# An antibody Fv interface with the RNA-binding protein KhpA

The target is the RNA-binding protein KhpA from unclassified Armatimonadota.

Target sequence: MSLNPLVETLFRLAAQDEDAVSVSDKNDRGTMVYTVNVAPGDVGRVIGKDGRVVQCIRNVVSAVGAKGGSRTVVKVAARD

Starting Fv, with VH and VL each numbered sequentially: VH: EVQLVESGAEVVKPGASVKMSCKASGYTFTDFTMHWIKQTPGQGLEWIGAIDPKNGDTSYTQKFKVKATLTSDKSSSTAYMQLSSLTSEDSAVYFCARAQFPGLGFPGYWGQGTSVTVSS VL: DIVMTQSPASLTVSLGQRATISCRASKSVLANETNWLHWYQQRPGQPPKLLIYLGDSLNSGVPARFNGSGSGTDFTLNIHPVEEEDAATYYCQHSREKPYTFGSGTKLEIK

Predicted structure:
Amino acid sequence: MSLNPLVETLFRLAAQDEDAVSVSDKNDRGTMVYTVNVAPGDVGRVIGKDGRVVQCIRNVVSAVGAKGGSRTVVKVAARD
Amino acid sequence: EVQLVESGAEVVKPGASVKMSCKASGYTFTDFTMHWIKQTPGQGLEWIGAIDPKNGDTSYTQKFKVKATLTSDKSSSTAYMQLSSLTSEDSAVYFCARAQFPGLGFPGYWGQGTSVTVSS
Amino acid sequence: DIVMTQSPASLTVSLGQRATISCRASKSVLANETNWLHWYQQRPGQPPKLLIYLGDSLNSGVPARFNGSGSGTDFTLNIHPVEEEDAATYYCQHSREKPYTFGSGTKLEIK
């Protein structure tokens, strides 16, 4: 079960340039890996000081994923 | 285009002070921290410290707290580093480097370096 | 301070082969599931250039033959296939906590 819409929504809410947010996903040996591209100027905003913002997002995604029986990983990348 | 242009080479005597500059262009100066790094042939790269030009907050590696003073001037988009009480151990190339992303404090764009030679 | 130890100090690799460079931190640089570890390339006579940030994220304009991996205390930079232009010194750096120390450097030569 893909949580792509949830991940996209959370990152769009955290980013200033919502239209630059895109999410891809893949199943890696039972773990759902979400790769989120954001505008370069938003990388610091969505990660936050010491990773605090992205960790909050990861916690929400992890809780929803656990309800559906899957492990989740969220990665952030700068859009070219 | 992000550019960092550092001031020219310095040849100075022991005990003197030197103040070098790093002129920034191509971005909003106050949105990114500015870092300073020392390079010597035998010791590689040493992080000296950083300044947040928005509010003037600084941080330093302990070794450099007395040696180096970081300042910046928002109106000229220029960061400065002053080195005091120079010895031969201070002979090095000094880089300024802007943070890669706003709010994340690691170097991403580097100046060309300022060579300092302390000659007795 | 977190000590960053690189190995080897130098290596020579044939054109087209794989170069592998290790970086070890004296304390974990993982915080909030993010590795605060970065790789830089410095060609002779040039300033350092950011290659990889946050463990495995490729910086814009950096060729895909550069790959960062590892977590916590042990990190690896791989280059394959190695090209002539890769002759340089490579440094790791952490930004987990101040001061943001660099590794001792690894010089790569192409034969």

All structures and binding effects described here are computed predictions, and none has been measured.

## CDR-H3 and the light-chain loops

The first step combines VH F101Y with VL N32Q. VH Phe101, in CDR-H3, rests against target Pro40, Val43 and Ala78. VL Asn32, in CDR-L1, hydrogen-bonds to the backbone of target Asp50, touches Gly51 and Gln55, and has a backbone hydrogen bond to Arg58. With both mutations in place, predicted binding falls sharply, and the starting design remains the incumbent, the best design so far. No reliable bound structure emerges. The added hydroxyl or the longer amide may upset a close fit, but their effects cannot be separated.

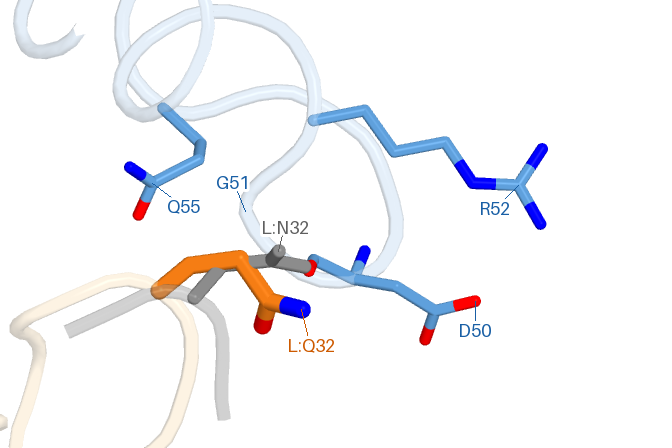
VL N32Q, with the old side chain in gray, the new one in orange, and target Asp50, Gly51, Arg52 and Gln55 in blue. Only one of the repeated predictions is pictured each time, with dashes for its possible hydrogen bonds; the description keeps to bonds found in a majority of the models.

The next step pairs VH F101L, at the same nonpolar patch, with VL Y53W in CDR-L2, where Tyr53 hydrogen-bonds to the backbone of target Ala78. With these in place, the binder is predicted to underperform the incumbent by far. Its placement is again uncertain. Leucine offers less surface than phenylalanine and tryptophan lacks the tyrosine hydroxyl, so either could be responsible.

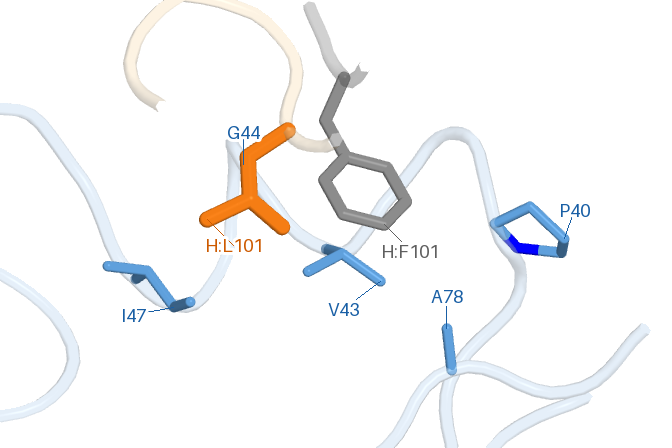
VH F101L beside target Pro40, Val43, Gly44, Ile47 and Ala78.

VL A31L and VL T34I follow, both in CDR-L1. Ala31 only grazes target Asp50, while Thr34 hydrogen-bonds to target Arg58. The double change helps predicted binding and gives a new incumbent. VL Leu31 now lies against target Asp50 and VL Ile34 against target Val54; the threonine's hydrogen bond is gone, as is a backbone hydrogen bond between VL Glu33 and target Gln55. Added nonpolar contact plausibly outweighs these losses, although neither mutation can be credited alone.

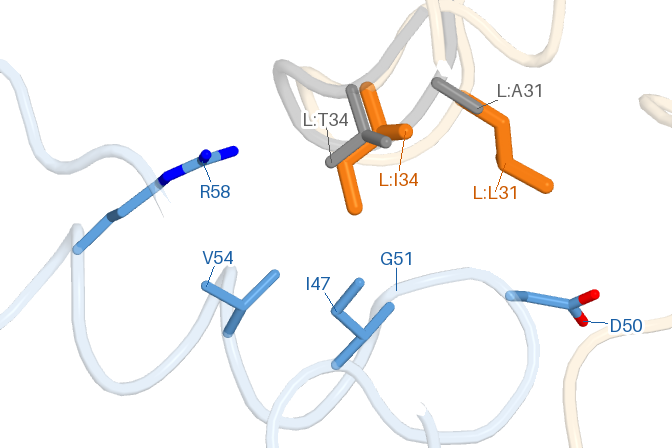
VL A31L and T34I with target Ile47, Asp50, Gly51, Val54 and Arg58.

On this background, VH F101M accompanies VL L31N. Here Phe101 touches target Val43 and Ala78, and Leu31 touches target Asp50. By the model's reckoning, the variant is a much weaker binder than the incumbent. It has no dependable bound arrangement to inspect. Replacing a rigid ring with a flexible chain may be costly, as may replacing leucine with a polar amide.

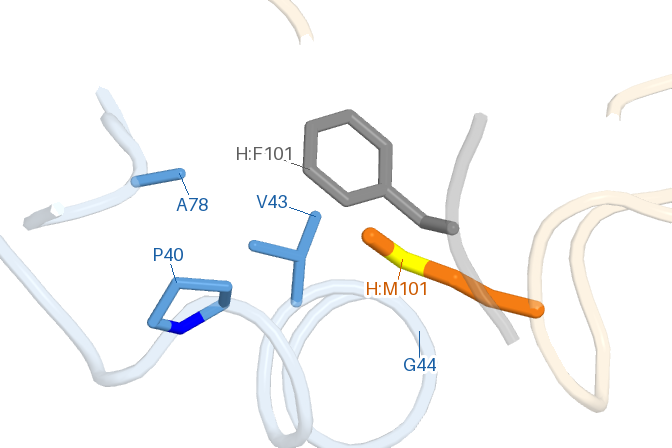
VH F101M near target Pro40, Val43, Gly44 and Ala78.

VL E33I replaces a CDR-L1 glutamate that touches target Gln55 and has a backbone hydrogen bond to Arg58. Compared with the incumbent, its computed binding is judged better, and the mutation is kept. Ile33 lies against target Val54 and Arg58. In addition, VL Ile34 reaches target Ile47, and the starting design's hydrogen bond from VL Tyr53 to target Ala78 reappears. The glutamate forms no salt bridge with Arg58, so this site probably rewards nonpolar bulk against the valine and the arginine's aliphatic stem more than it rewards an opposite charge.

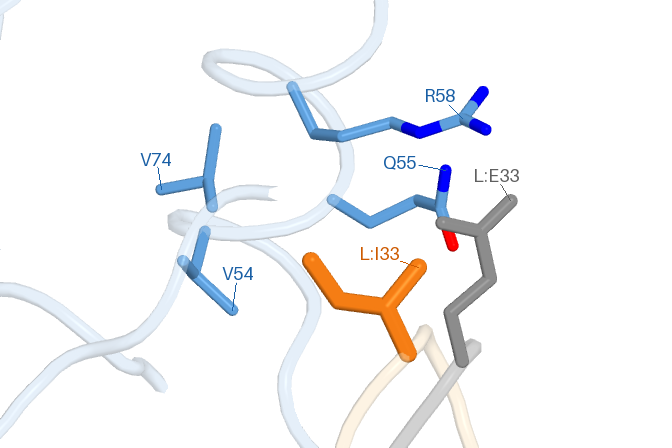
VL E33I with target Val54, Gln55, Arg58 and Val74.

VH L104S alters a CDR-H3 leucine that covers target Val43, Gly44 and Ile47. With serine in place, predicted binding drops steeply, and leucine stays. The complex cannot be modelled with confidence, but a small polar side chain is presumably a poor partner for this hydrophobic helical surface.

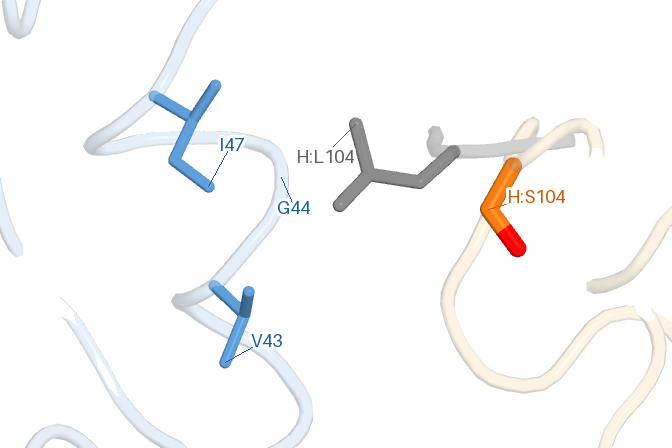
VH L104S, laid onto the earlier design's pose, beside target Val43, Gly44 and Ile47.

The following step joins VL L31K to the reversion VL I33E. Leu31 contacts target Asp50, and Ile33 contacts target Val54 and Arg58. Carrying both charges, the binder is expected to fall far short of the incumbent. Lys31 keeps the Asp50 contact and adds a salt bridge, but Glu33 makes only a backbone hydrogen bond to Arg58. Elsewhere, VH Phe101 loses target Pro40, and VL Ile34 and Trp36 lose target Ile47. The salt bridge apparently cannot repay the lost nonpolar contact, though the lysine's own effect is unresolved.

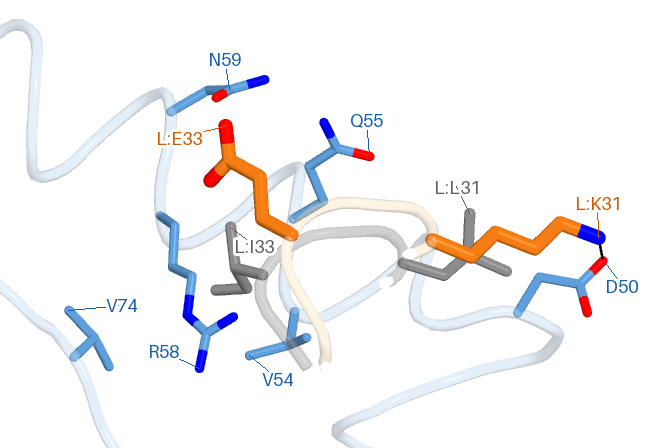
VL L31K and I33E with target Asp50, Val54, Gln55 and Arg58.

## CDR-L2 and its surroundings

VL L54W enlarges a CDR-L2 leucine that just brushes target Ile47. The change hurts predicted binding and is not retained. Trp54 reaches target Val43 and Ile47, yet VH Phe101 loses target Pro40, VL Ile34 loses target Ile47, and VL Tyr53 loses its hydrogen bond. The indole seems to gain its contacts by displacing neighbours.

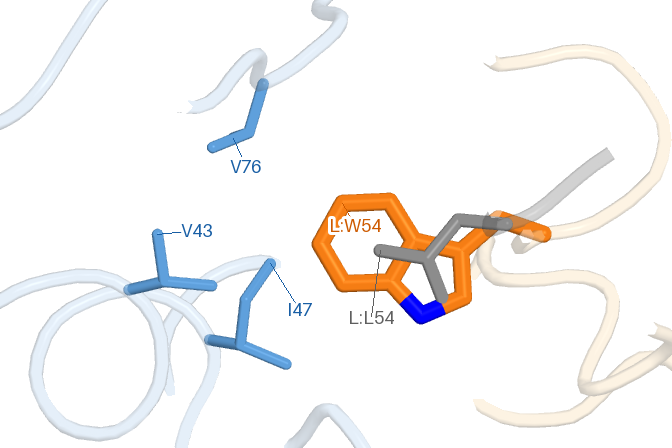
VL L54W beside target Val43, Ile47 and Val76.

VL N32Y and VL D56Y come next. Asn32 hydrogen-bonds to the backbone of target Asp50 and touches Asp50, Gly51 and Gln55, while Asp56, in CDR-L2, forms a salt bridge with target Lys75. The model rates this variant a weaker binder than the incumbent. Tyr32 keeps the same neighbours and adds target Arg52, and Tyr56 leans on Lys75, but the hydrogen bond and salt bridge disappear. Aromatic contact is probably an inadequate substitute for at least one of them.

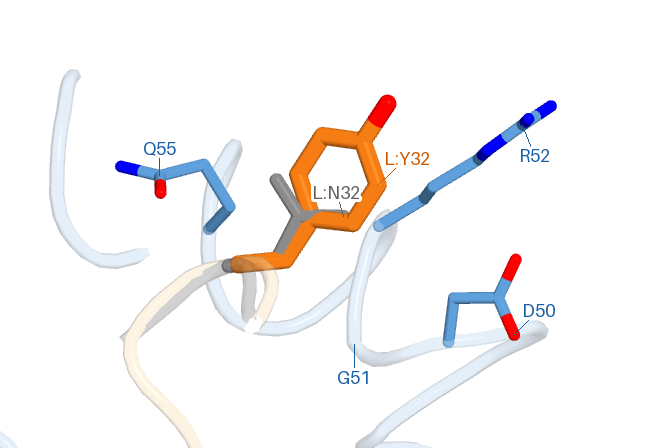
VL N32Y with target Asp50, Gly51, Arg52 and Gln55.

VL S60Y changes a framework serine in marginal contact with target Asp80. Set against the incumbent, its modelled binding is judged worse. Tyr60 makes fuller contact with Asp80, but a ring beside a carboxylate may shield it from water without offering a polar partner in return.

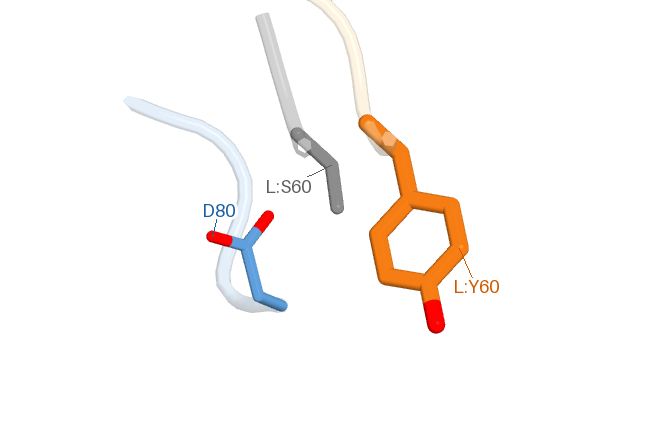
VL S60Y next to target Asp80.

## The loops around the target's helices

VL L31I exchanges the leucine lying against target Asp50 for its isomer. As a variant of the incumbent, it is a weaker predicted binder, so Leu31 is retained. Ile31 still touches Asp50, while VH Leu104 loses target Ile47. Branching closer to the backbone may shift how the Fv sits, although the local contact does not explain the result.

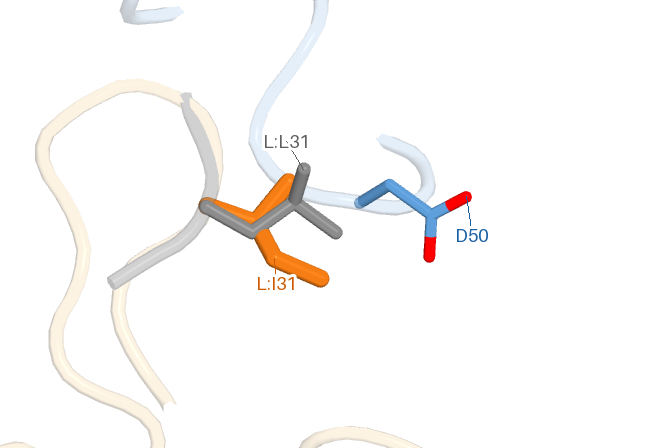
VL L31I next to target Asp50.

VH F101L is now tested alone, replacing the ring that meets target Pro40, Val43 and Ala78. With leucine in place, computed binding falls heavily. Leu101 retains only Val43; VH Pro102 also loses target Gly41, and VL Leu31 and Asn32 no longer nestle against target Asp50. Phenylalanine therefore appears to help seat both chains. A need for its particular shape would also fit the tyrosine and methionine variants, though each carries a second mutation.

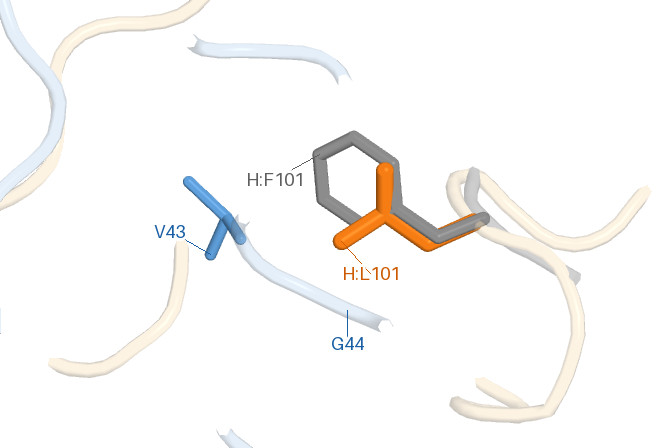
VH F101L, with the old binder laid onto the new pose, near target Val43 and Gly44.

VH G105D adds a side chain at a CDR-H3 glycine that has no persistent contact with the target. With aspartate in place, the binder is predicted to outperform the incumbent and replaces it. Asp105 makes no persistent contact either, so the contacts do not explain the gain. Restricting the loop's flexibility and altering its charge are both possible causes.

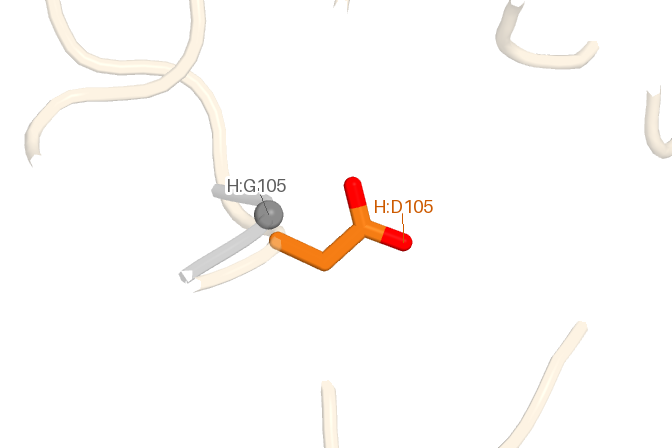
VH G105D, with no target residue close enough to be drawn.

VL I33A shortens the isoleucine, which now touches target Val54, Gln55 and Arg58. The change badly hurts predicted binding and is discarded. Ala33 has only a backbone hydrogen bond to Arg58, and VL Tyr53 loses its bond to target Ala78. Taken with the glutamate comparison, this suggests that the position needs size as well as nonpolar character.

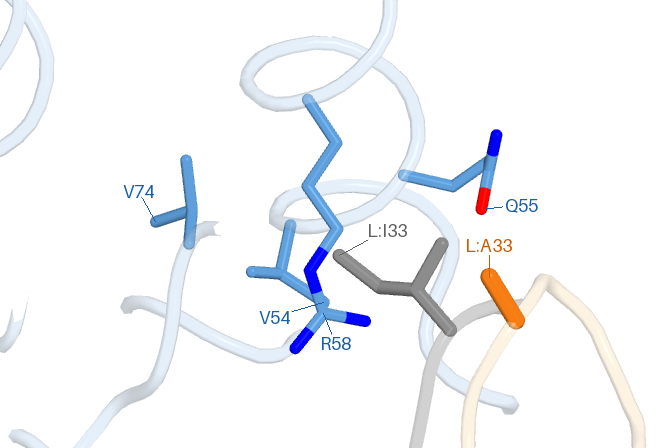
VL I33A with target Val54, Gln55, Arg58 and Val74.

VH L104G removes the side chain that lies over target Gly44 and Ile47 in the incumbent. By the model's estimate, the variant is a far weaker binder. No trustworthy complex is obtained. As with serine, lost hydrophobic cover is a likely cause, and glycine may also loosen the loop.

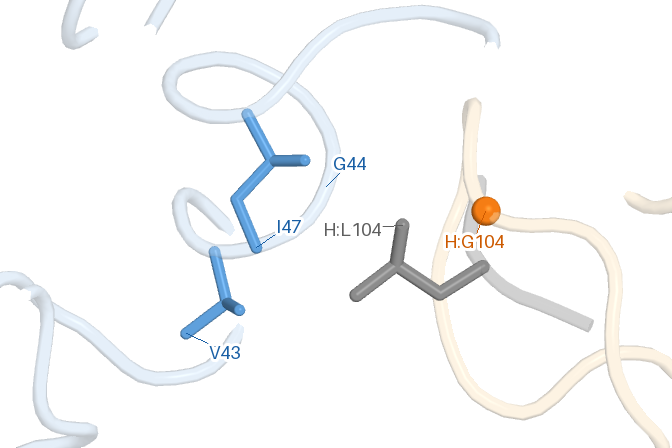
VH L104G beside target Val43, Gly44 and Ile47.

Another step combines VH L104F with VL Y53L. Leu104 contacts target Gly44 and Ile47, and Tyr53 hydrogen-bonds to the backbone of target Ala78. Weighed against the incumbent, the variant's predicted binding is judged much worse. Its bound geometry is unresolved. Phenylalanine may crowd the helix, and leucine cannot supply the tyrosine's side-chain hydrogen bond, but neither effect is isolated.

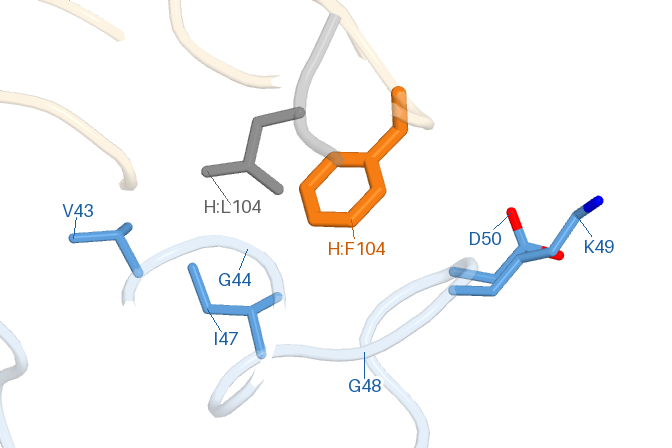
VH L104F with target Val43, Gly44, Ile47, Gly48, Lys49 and Asp50.

## The interface as a whole

The best design overall carries VH G105D together with VL A31L, E33I and T34I. It is predicted to bind far better than the starting Fv, and its interface is modelled with confidence.

Final design: VH: EVQLVESGAEVVKPGASVKMSCKASGYTFTDFTMHWIKQTPGQGLEWIGAIDPKNGDTSYTQKFKVKATLTSDKSSSTAYMQLSSLTSEDSAVYFCARAQFPGLDFPGYWGQGTSVTVSS VL: DIVMTQSPASLTVSLGQRATISCRASKSVLLNIINWLHWYQQRPGQPPKLLIYLGDSLNSGVPARFNGSGSGTDFTLNIHPVEEEDAATYYCQHSREKPYTFGSGTKLEIK

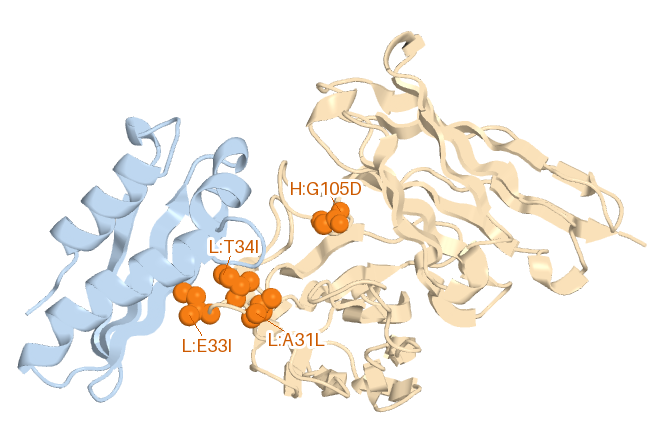
The whole final complex, with the target in pale blue, the binder in pale orange, and side chains that differ from the start as orange spheres.

The predictions favor a binder that covers the target's helices with well-fitted hydrophobic side chains. In VH, this means phenylalanine at 101 against target Pro40, Val43 and Ala78, and leucine at 104 over target Gly44 and Ile47. Aspartate is preferred to glycine at VH 105, despite lacking a steady contact. In VL, isoleucine at 33 suits target Val54, Gln55 and Arg58. VL Leu31 and Ile34 are favored as a pair, the former against target Asp50 and the latter against target Ile47 and Val54.

Around this core, the predictions favor keeping the polar partners: VL Asn32 and Tyr53 for the target backbone at Asp50 and Ala78, and VL Asp56 for target Lys75, although the evidence for each comes from double mutants. VL Ser60, which hydrogen-bonds to target Asp80 in the final model, is preferred to tyrosine. The predictions disfavor shrinking VH Phe101, VH Leu104 or VL Ile33, swapping VL Leu31 for isoleucine, and placing large aromatics at VL 54 or 60, where added contact comes with weaker expected binding.